Interviewer: A glutamate on one helix of the target, the transcriptional regulator BaeR, takes hydrogen bonds from two loops of the starting nanobody.

The BaeR sequence is MNSCTPTIVVVDDSPAVRRFFKTSMAPLDVHVLLFATAEESLAYLNDSEAALVFLDIIMPGKDGLTFLEEFRRNPLHQHTPVIMISAKDYRQDRSIAKRLGATEFVAKPVAGKTIQDLAVKYTHAQVRQAAAG

The nanobody starts as QVQLVESGGGLVQSGDSLRLSCTASGRTSSIYILGWYRQAPGKRRELVADIGKSGLANYADSVKGRFTISRDNTKDTVYLQMNSLKPEDTAVYYCNAVLRGSDDDYWGKGTQVTVSS

Structure prediction before any mutation:
Amino acid sequence: MNSCTPTIVVVDDSPAVRRFFKTSMAPLDVHVLLFATAEESLAYLNDSEAALVFLDIIMPGKDGLTFLEEFRRNPLHQHTPVIMISAKDYRQDRSIAKRLGATEFVAKPVAGKTIQDLAVKYTHAQVRQAAAG
Amino acid sequence: QVQLVESGGGLVQSGDSLRLSCTASGRTSSIYILGWYRQAPGKRRELVADIGKSGLANYADSVKGRFTISRDNTKDTVYLQMNSLKPEDTAVYYCNAVLRGSDDDYWGKGTQVTVSS
């Protein structure tokens, strides 16, 4: 089943954050997939493309930097934009993320407008006609 | 909180090989990237190679195919095998550790590599 609507993956262990990302992108014509863990998201992404990934650094189990390293090993995802999201803006976390191929690094809290702008920038998503109505 | 000790530098001739090693001590569990930088006199310090926890390596174009980085996480040690050395590889080589959750990275004191023609 092929779709012209870009798929955006959000990986964050906080249900409130996952909901906020989905709500923030609701006006956009995108398909949003939410994962609570790096493991679940990688299981999906092993054989599925994404147009953009929003990725929390600090998660129980496999963290976001470890996720990014494994994600980039898959040739399917070598060029997929990845936006790292972190509650603490450590300089070394930015450095690690950049070396592992992150596209951008954004500190929490993230405004809904910023989420929309990043989604449009990297997926070229359009506003839903019915929501804009 | 992390100390890095390099070894293996020296004087060699063009075409020779050297193997550098760097052992980390202290709070090593936070180390995510271990790497090698070099600085020739009058030049900026530049990345040579680095390697993440999973073994994924990154190389400067100038050394690709000649140098190999590896790490042993059980010994907290990173290695740089330098083959086909050239005079332009002459520099002080510094070990670098990038730690998660830090605003600072950590550097060794460096080891001199001199390649004569």
């Amino acid at each position: 089943m092929n779709s012209c609507t870009p798929t955006i993956v959000v990986v964050d262990d906080s249900p409130a954050v996952r909901r906020f990302f989905k709500t923030s992108m609701a006006p956009l014509d995108v398909h949003v997939l939410l994962f609570a863990t790096a493991e679940e998201s990688l299981a999906y992404l092993n054989d599925s493309e994404a147009a953009l990934v929003f990725l929390d650094i600090i998660m129980p189990g496999k963290d976001g930097l470890t996720f990014l390293e494994e994600f980039r090993r898959n040739p399917l995802h070598q060029h997929t934009p990845v936006i790292m999201i972190s509650a603490k803006d450590y300089r070394q976390d930015r450095s690690i993320a950049k070396r592992l191929g992150a596209t951008e690094f954004v500190a929490k809290p993230v405004a809904g407008k910023t989420i929309q702008d990043l989604a449009v920038k990297y997926t070229h998503a359009q506003v839903r006609q019915a929501a804009a109505g | 909180q992390v100390q890095l000790v390099e070894s293996g530098g020296g004087l060699v001739q063009s075409g020779d090989s050297l193997r550098l090693s760097c052992t980390a001590s202290g709070r090593t569990s936070s180390i995510y990237i271990l790497g090698w930088y070099r600085q020739a006199p009058g030049k900026r310090r530049e990345l040579v190679a680095d390697i993440g926890k999973s073994g994924l390596a990154n190389y400067a174009d100038s050394v690709k195919g000649r140098f190999t980085i590896s790490r042993d996480n059980t010994k907290d040690t990173v290695y740089l095998q330098m083959n086909s050395l050239k005079p332009e590889d002459t520099a002080v080589y510094y070990c670098n550790a990038v730690l998660r959750g830090s605003d600072d990275d950590y550097w060794g004191k460096g080891t001199q590599v001199t390649v004569s023609s």

How should we read what follows?

Designer: All structures and effects on binding are computed, and none has been tested by experiment. Numbering runs sequentially along each chain, with no antibody scheme, making that glutamate E69. Each candidate carries replacements in the nanobody and is compared with the baseline, the best design so far.

Interviewer: What does I33S do in CDR1?

Designer: I33 rests against the target's I96 and R99. The candidate ranks worse and cannot be placed reliably on BaeR. Serine is probably too small and polar to cover that patch.

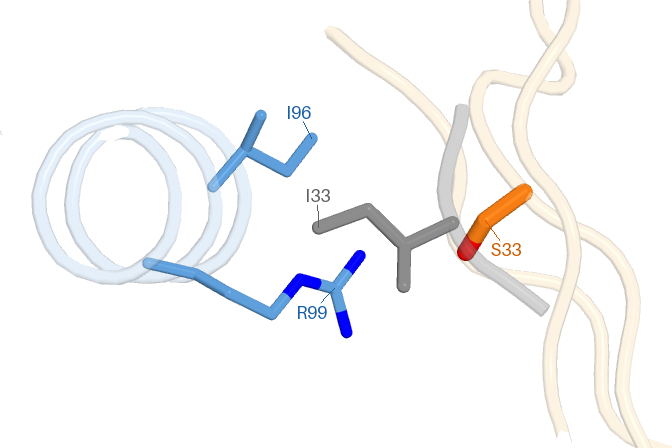
I33S beside BaeR's I96 and R99, with the old side chain gray, the new one orange and target residues blue. Dashes in these pictures mark polar contacts in a single prediction; the text goes by what most predictions agree on, which may be fewer bonds.

Interviewer: And D50S, in CDR2?

Designer: D50 forms a salt bridge with the target's R99. Serine is predicted to destabilize the complex, and the binding geometry becomes uncertain, plausibly because the arginine loses its charged partner.

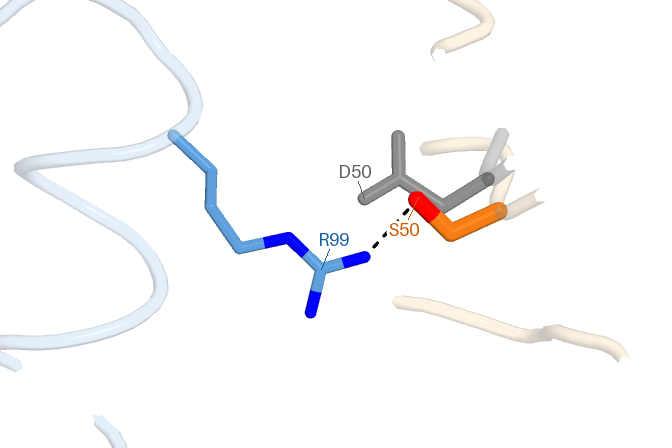
D50S beside BaeR's R99.

Interviewer: What about Y32L+D103L?

Designer: Y32 lies against BaeR's L65, I96 and L100, hydrogen bonding to E69 and the L65 backbone. In CDR3, D103 touches the target's Y90 and hydrogen bonds with R91. The pair ranks worse, with no dependable placement. Leucine side chains cannot hydrogen bond, which may matter at either position.

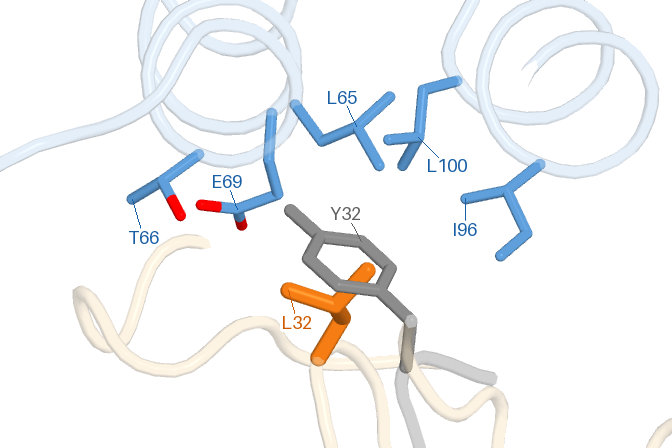
Y32L with BaeR's L65, T66, E69, I96 and L100.

Interviewer: How does D104Y fare?

Designer: D104 only grazes the target's R91 and Q92. The ranking hardly moves, so the baseline stays. Tyrosine just brushes Q92, suggesting that this position sits at the fringe.

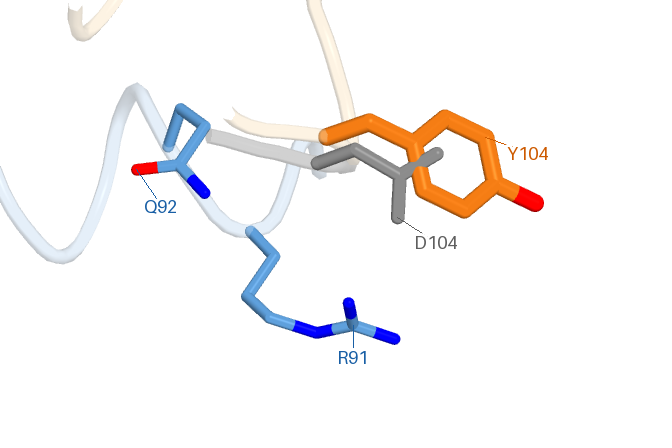
D104Y near BaeR's R91 and Q92.

Interviewer: What happens with L56Q+D103G?

Designer: L56, in CDR2, lightly touches BaeR's E69 and R73, while D103 meets Y90 and R91. This candidate ranks worse, and its docking is unclear. Glycine may loosen CDR3, but the glutamine could also be responsible.

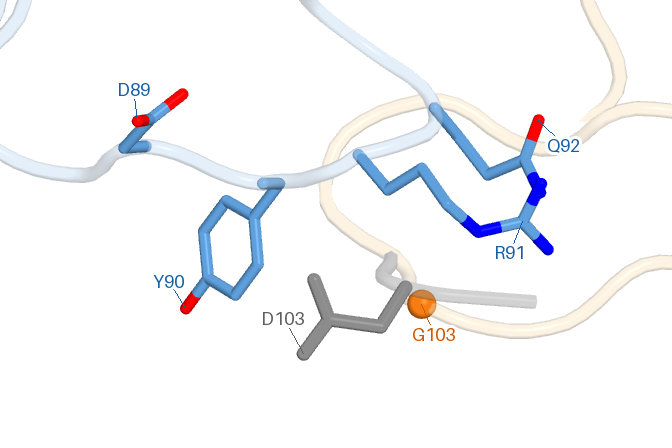
D103G with BaeR's D89, Y90, R91 and Q92.

Interviewer: And D105H?

Designer: D105 has only a glancing contact with the target's Q92. Histidine is predicted to destabilize the complex, leaving no trustworthy arrangement. So faint a contact doesn't explain that result.

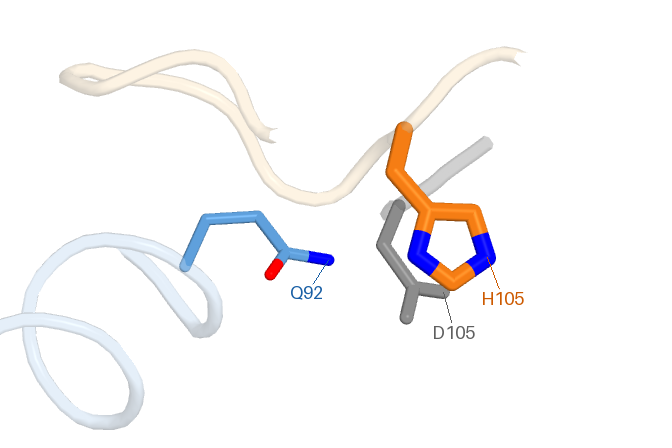
D105H near BaeR's Q92.

Interviewer: Back in CDR2, what does S54L do?

Designer: S54 sits against the target's E69 and hydrogen bonds to it and R73. Leucine ranks far better and becomes the baseline. Its backbone bonds to both residues while its side chain lies on E69 and E70. The nanobody's K53 and G55 gain backbone bonds to E69, and Y32 settles against it. Leucine probably covers the carbon stems of the glutamates and seats the loop so that its backbone can do the polar work.

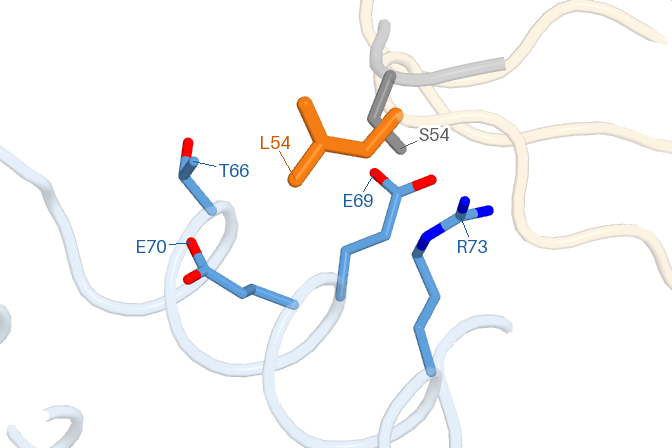
S54L with BaeR's T66, E69, E70 and R73.

Interviewer: What about N58D?

Designer: In this baseline, N58 hydrogen bonds to the backbone of BaeR's R99. The candidate ranks about level and is not kept. Aspartate makes no lasting contact, and the nanobody also loses L56's contact with target L100 and D103's backbone bond to target Q92. These interactions seem dispensable.

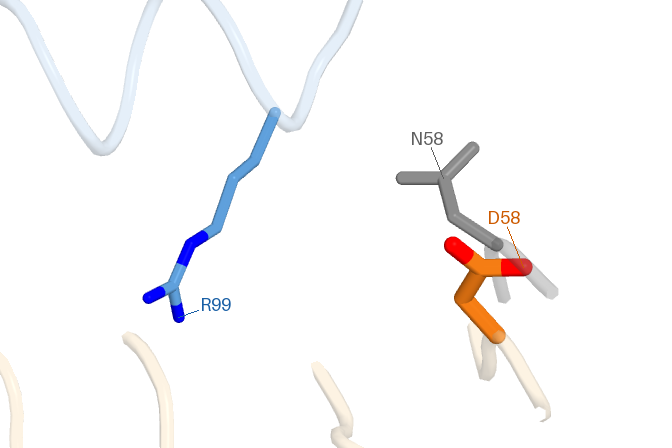
N58D near BaeR's R99.

Interviewer: And G52R?

Designer: G52, in CDR2, just skims the target's E69. Arginine ranks far worse, with no credible placement. Although its charge complements glutamate, there is probably no room for so long a side chain.

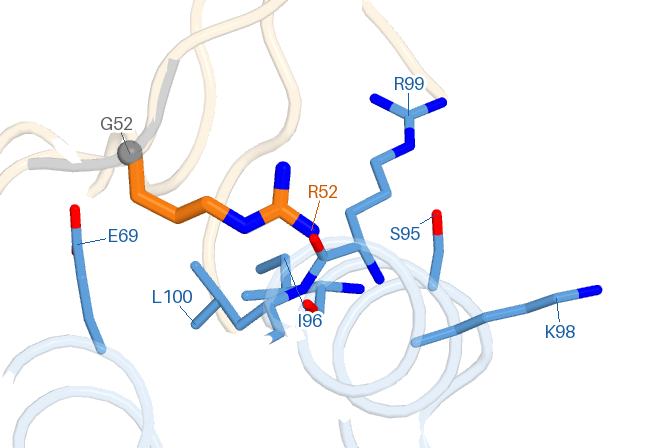
G52R laid onto the earlier design's pose, with BaeR's E69, S95, I96, K98, R99 and L100.

Interviewer: How does D103Q compare?

Designer: D103 now leans on BaeR's R91 and hydrogen bonds with it and Q92. The ranking is essentially unchanged, and the baseline stands. Glutamine keeps the R91 bonds and touches Y90, while the nanobody's D104 gains a salt bridge to R91. Hydrogen bonding may matter more than charge at 103.

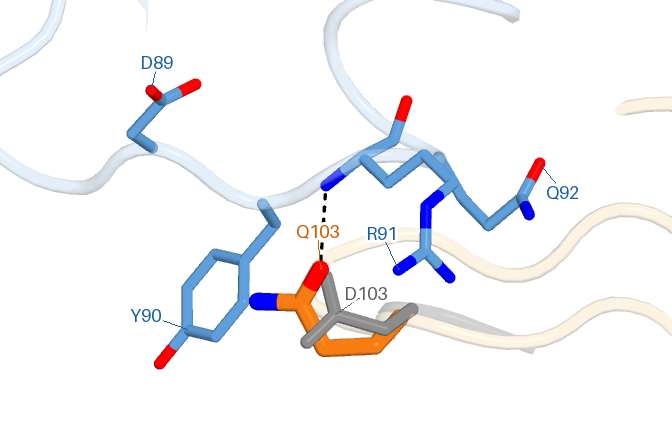
D103Q with BaeR's D89, Y90, R91 and Q92.

Interviewer: What comes of L54G+G101F?

Designer: L54 covers the target's E69 and E70, and G101, in CDR3, bonds through its backbone to the target's D93. Together the replacements rank far worse. Both positions keep their backbone bonds and F101 reaches BaeR's Y90, but the leucine's packing disappears, as do the nanobody's Y32 contact with E69 and L56 contact with R73. Lost packing is a likely cause, though phenylalanine may contribute.

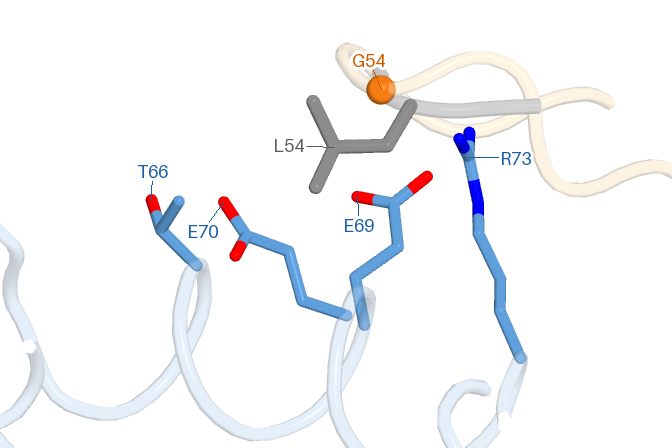
L54G with BaeR's T66, E69, E70 and R73.

Interviewer: And G52A?

Designer: Again, the glycine scarcely meets BaeR's E69. Alanine is predicted to stabilize the complex and is carried forward. It lightly touches the target's E69, R99 and L100, while the nanobody's L56 and D103 shed some contacts. The contacts don't clearly explain the gain, but a methyl group may fill a small gap or steady the loop where arginine would crowd it.

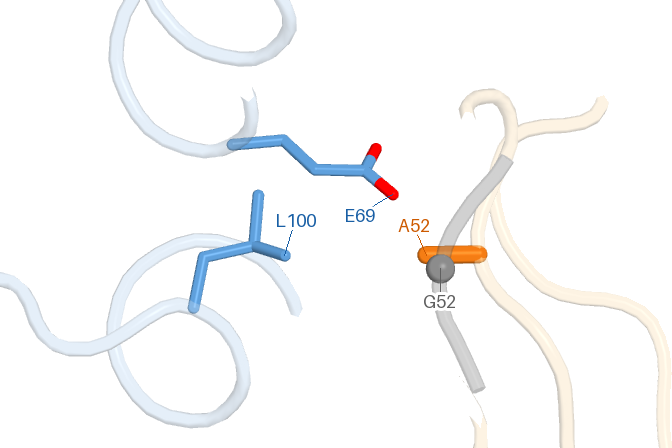
G52A with BaeR's E69 and L100.

Interviewer: What does N58P+G101S do?

Designer: N58 now only brushes the target's R99, and G101 has its backbone bond to D93. The combination ranks worse. Yet proline rests on R99, and serine keeps the bond and touches BaeR's Y90, so contacts don't account for the drop. Either replacement might strain its loop.

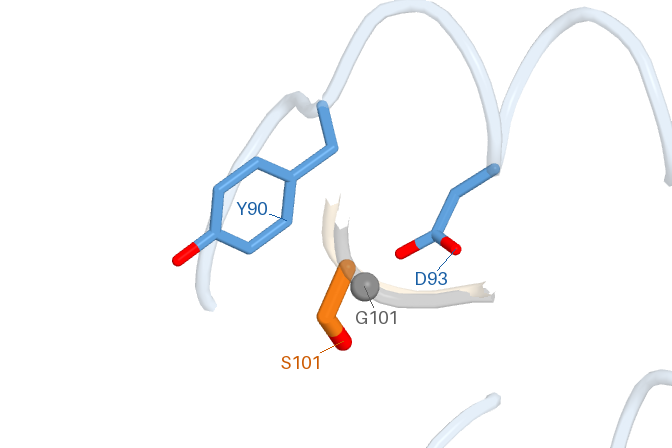
G101S with BaeR's Y90 and D93.

Interviewer: And S102I+D103S?

Designer: S102 pairs backbone to backbone with the target's Q92, and D103 holds R91. The prediction is a less stable complex. Isoleucine loses the pairing and merely grazes Y90 and Q92. Serine makes backbone bonds to R91 and Q92 but lacks aspartate's side-chain grip on R91. Either loss could loosen CDR3.

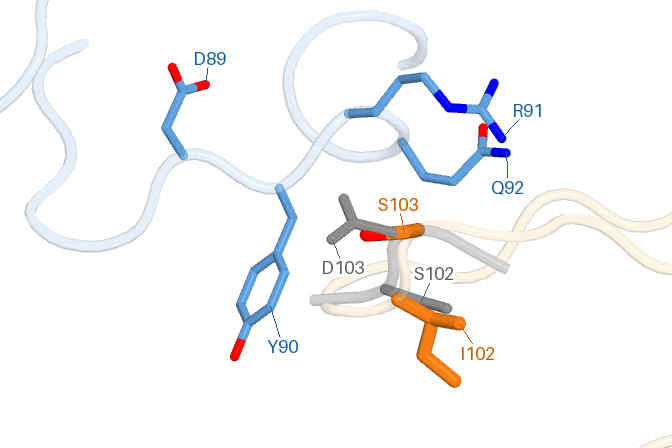
S102I+D103S with BaeR's D89, Y90, R91 and Q92.

Interviewer: What about V98G?

Designer: V98, in CDR3, sits against BaeR's Q92 and I96. Glycine ranks much the same and is not adopted. It retains only faint contact with both, so the valine's packing apparently adds little.

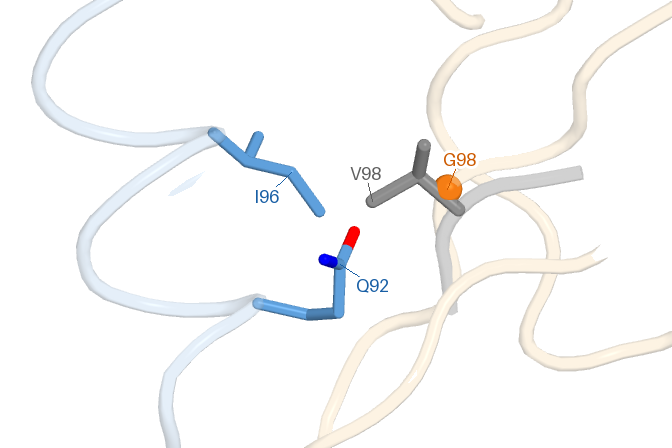
V98G with BaeR's Q92 and I96.

Interviewer: How does G101R+D104N fare?

Designer: G101 offers just its backbone bond to the target's D93, and D104 skims R91 and Q92. This candidate ranks better, so both replacements join the baseline. Arginine keeps that bond, lies against BaeR's I58 and Y90, and forms salt bridges with D63 and D93. Asparagine only grazes Q92. A long, positive side chain suits this acidic patch and may drive the gain, but neither replacement appears alone.

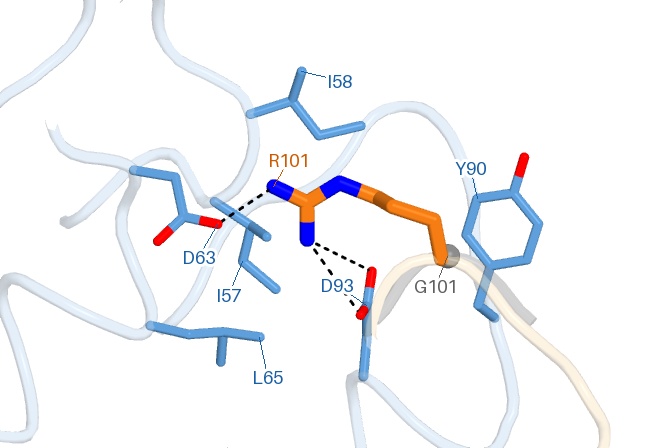
G101R with BaeR's I57, I58, D63, L65, Y90 and D93.

Interviewer: What happens with L54V+R101P?

Designer: L54 now spans the target's T66, E69 and E70, and R101 bridges its D63 and D93. The pair ranks far worse and has no reliable docking. Valine has less reach, while proline lacks both the charge and a backbone hydrogen to donate. Either could be costly.

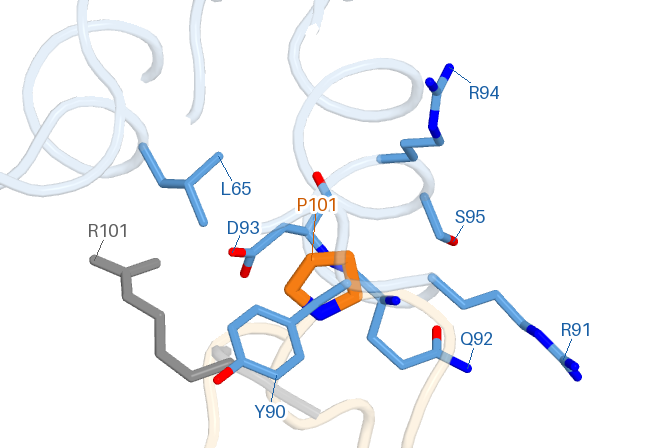
R101P laid onto the earlier design's pose, with BaeR's L65, Y90, R91, Q92, D93, R94 and S95.

Interviewer: And L54P?

Designer: Besides covering those three residues, L54 bonds through its backbone to BaeR's E69 and R73. Proline is predicted to destabilize the complex greatly. It touches only E69 and loses both bonds, and the nanobody's Y32 loses its hold on the target's L65 and T66. The rigid ring probably distorts CDR2 and displaces CDR1 with it.

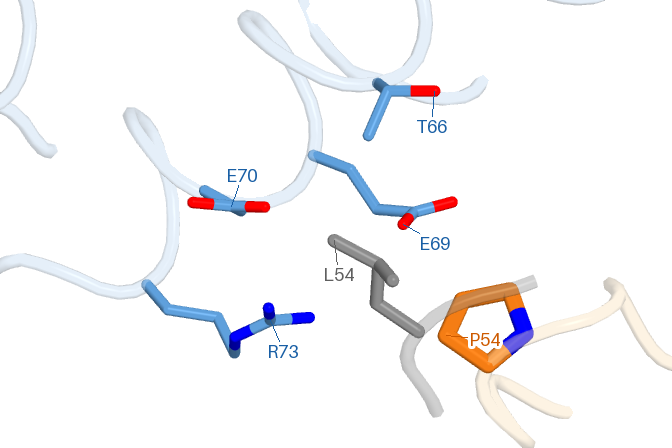
L54P with BaeR's T66, E69, E70 and R73.

Interviewer: Which design comes out best overall?

Designer: The one carrying G52A+S54L+G101R+D104N. It ranks far better than the start and has a confidently predicted interface.

Its sequence is QVQLVESGGGLVQSGDSLRLSCTASGRTSSIYILGWYRQAPGKRRELVADIAKLGLANYADSVKGRFTISRDNTKDTVYLQMNSLKPEDTAVYYCNAVLRRSDNDYWGKGTQVTVSS

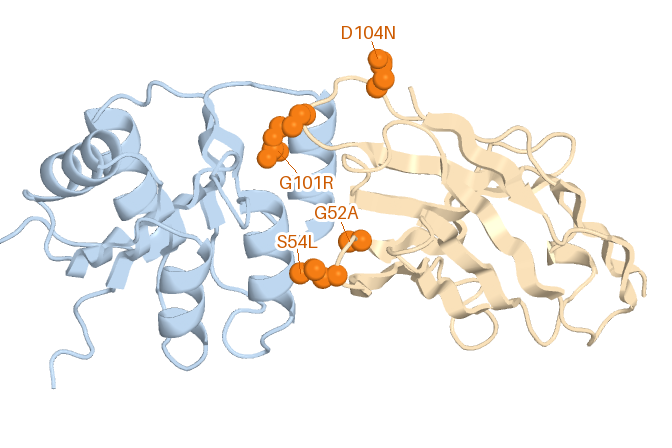
The final complex, with BaeR pale blue, the nanobody pale orange and side chains that differ from the start as orange spheres.

Interviewer: So what does this target want from a binder?

Designer: The predictions favor leucine at binder position 54, covering the target's T66, E69 and E70, with the surrounding backbone free to bond to E69 and R73. They favor a small alanine at 52, a hydrophobic side chain at 33 against BaeR's I96 and R99, and an acid at 50 to pair with R99.

Evidence from paired replacements is less certain, but supports tyrosine at 32 over the target's L65, I96 and L100, arginine at 101 between its D63 and D93, and serine at 102 beside its Q92. Aspartate or glutamine serves at 103 for bonding to BaeR's R91. Positions 58, 98 and 104 tolerate some change.

The predictions argue against bulk at 52, proline and probably shorter side chains at 54, serine at 33 or 50, and histidine at 105, however little that position seems to touch.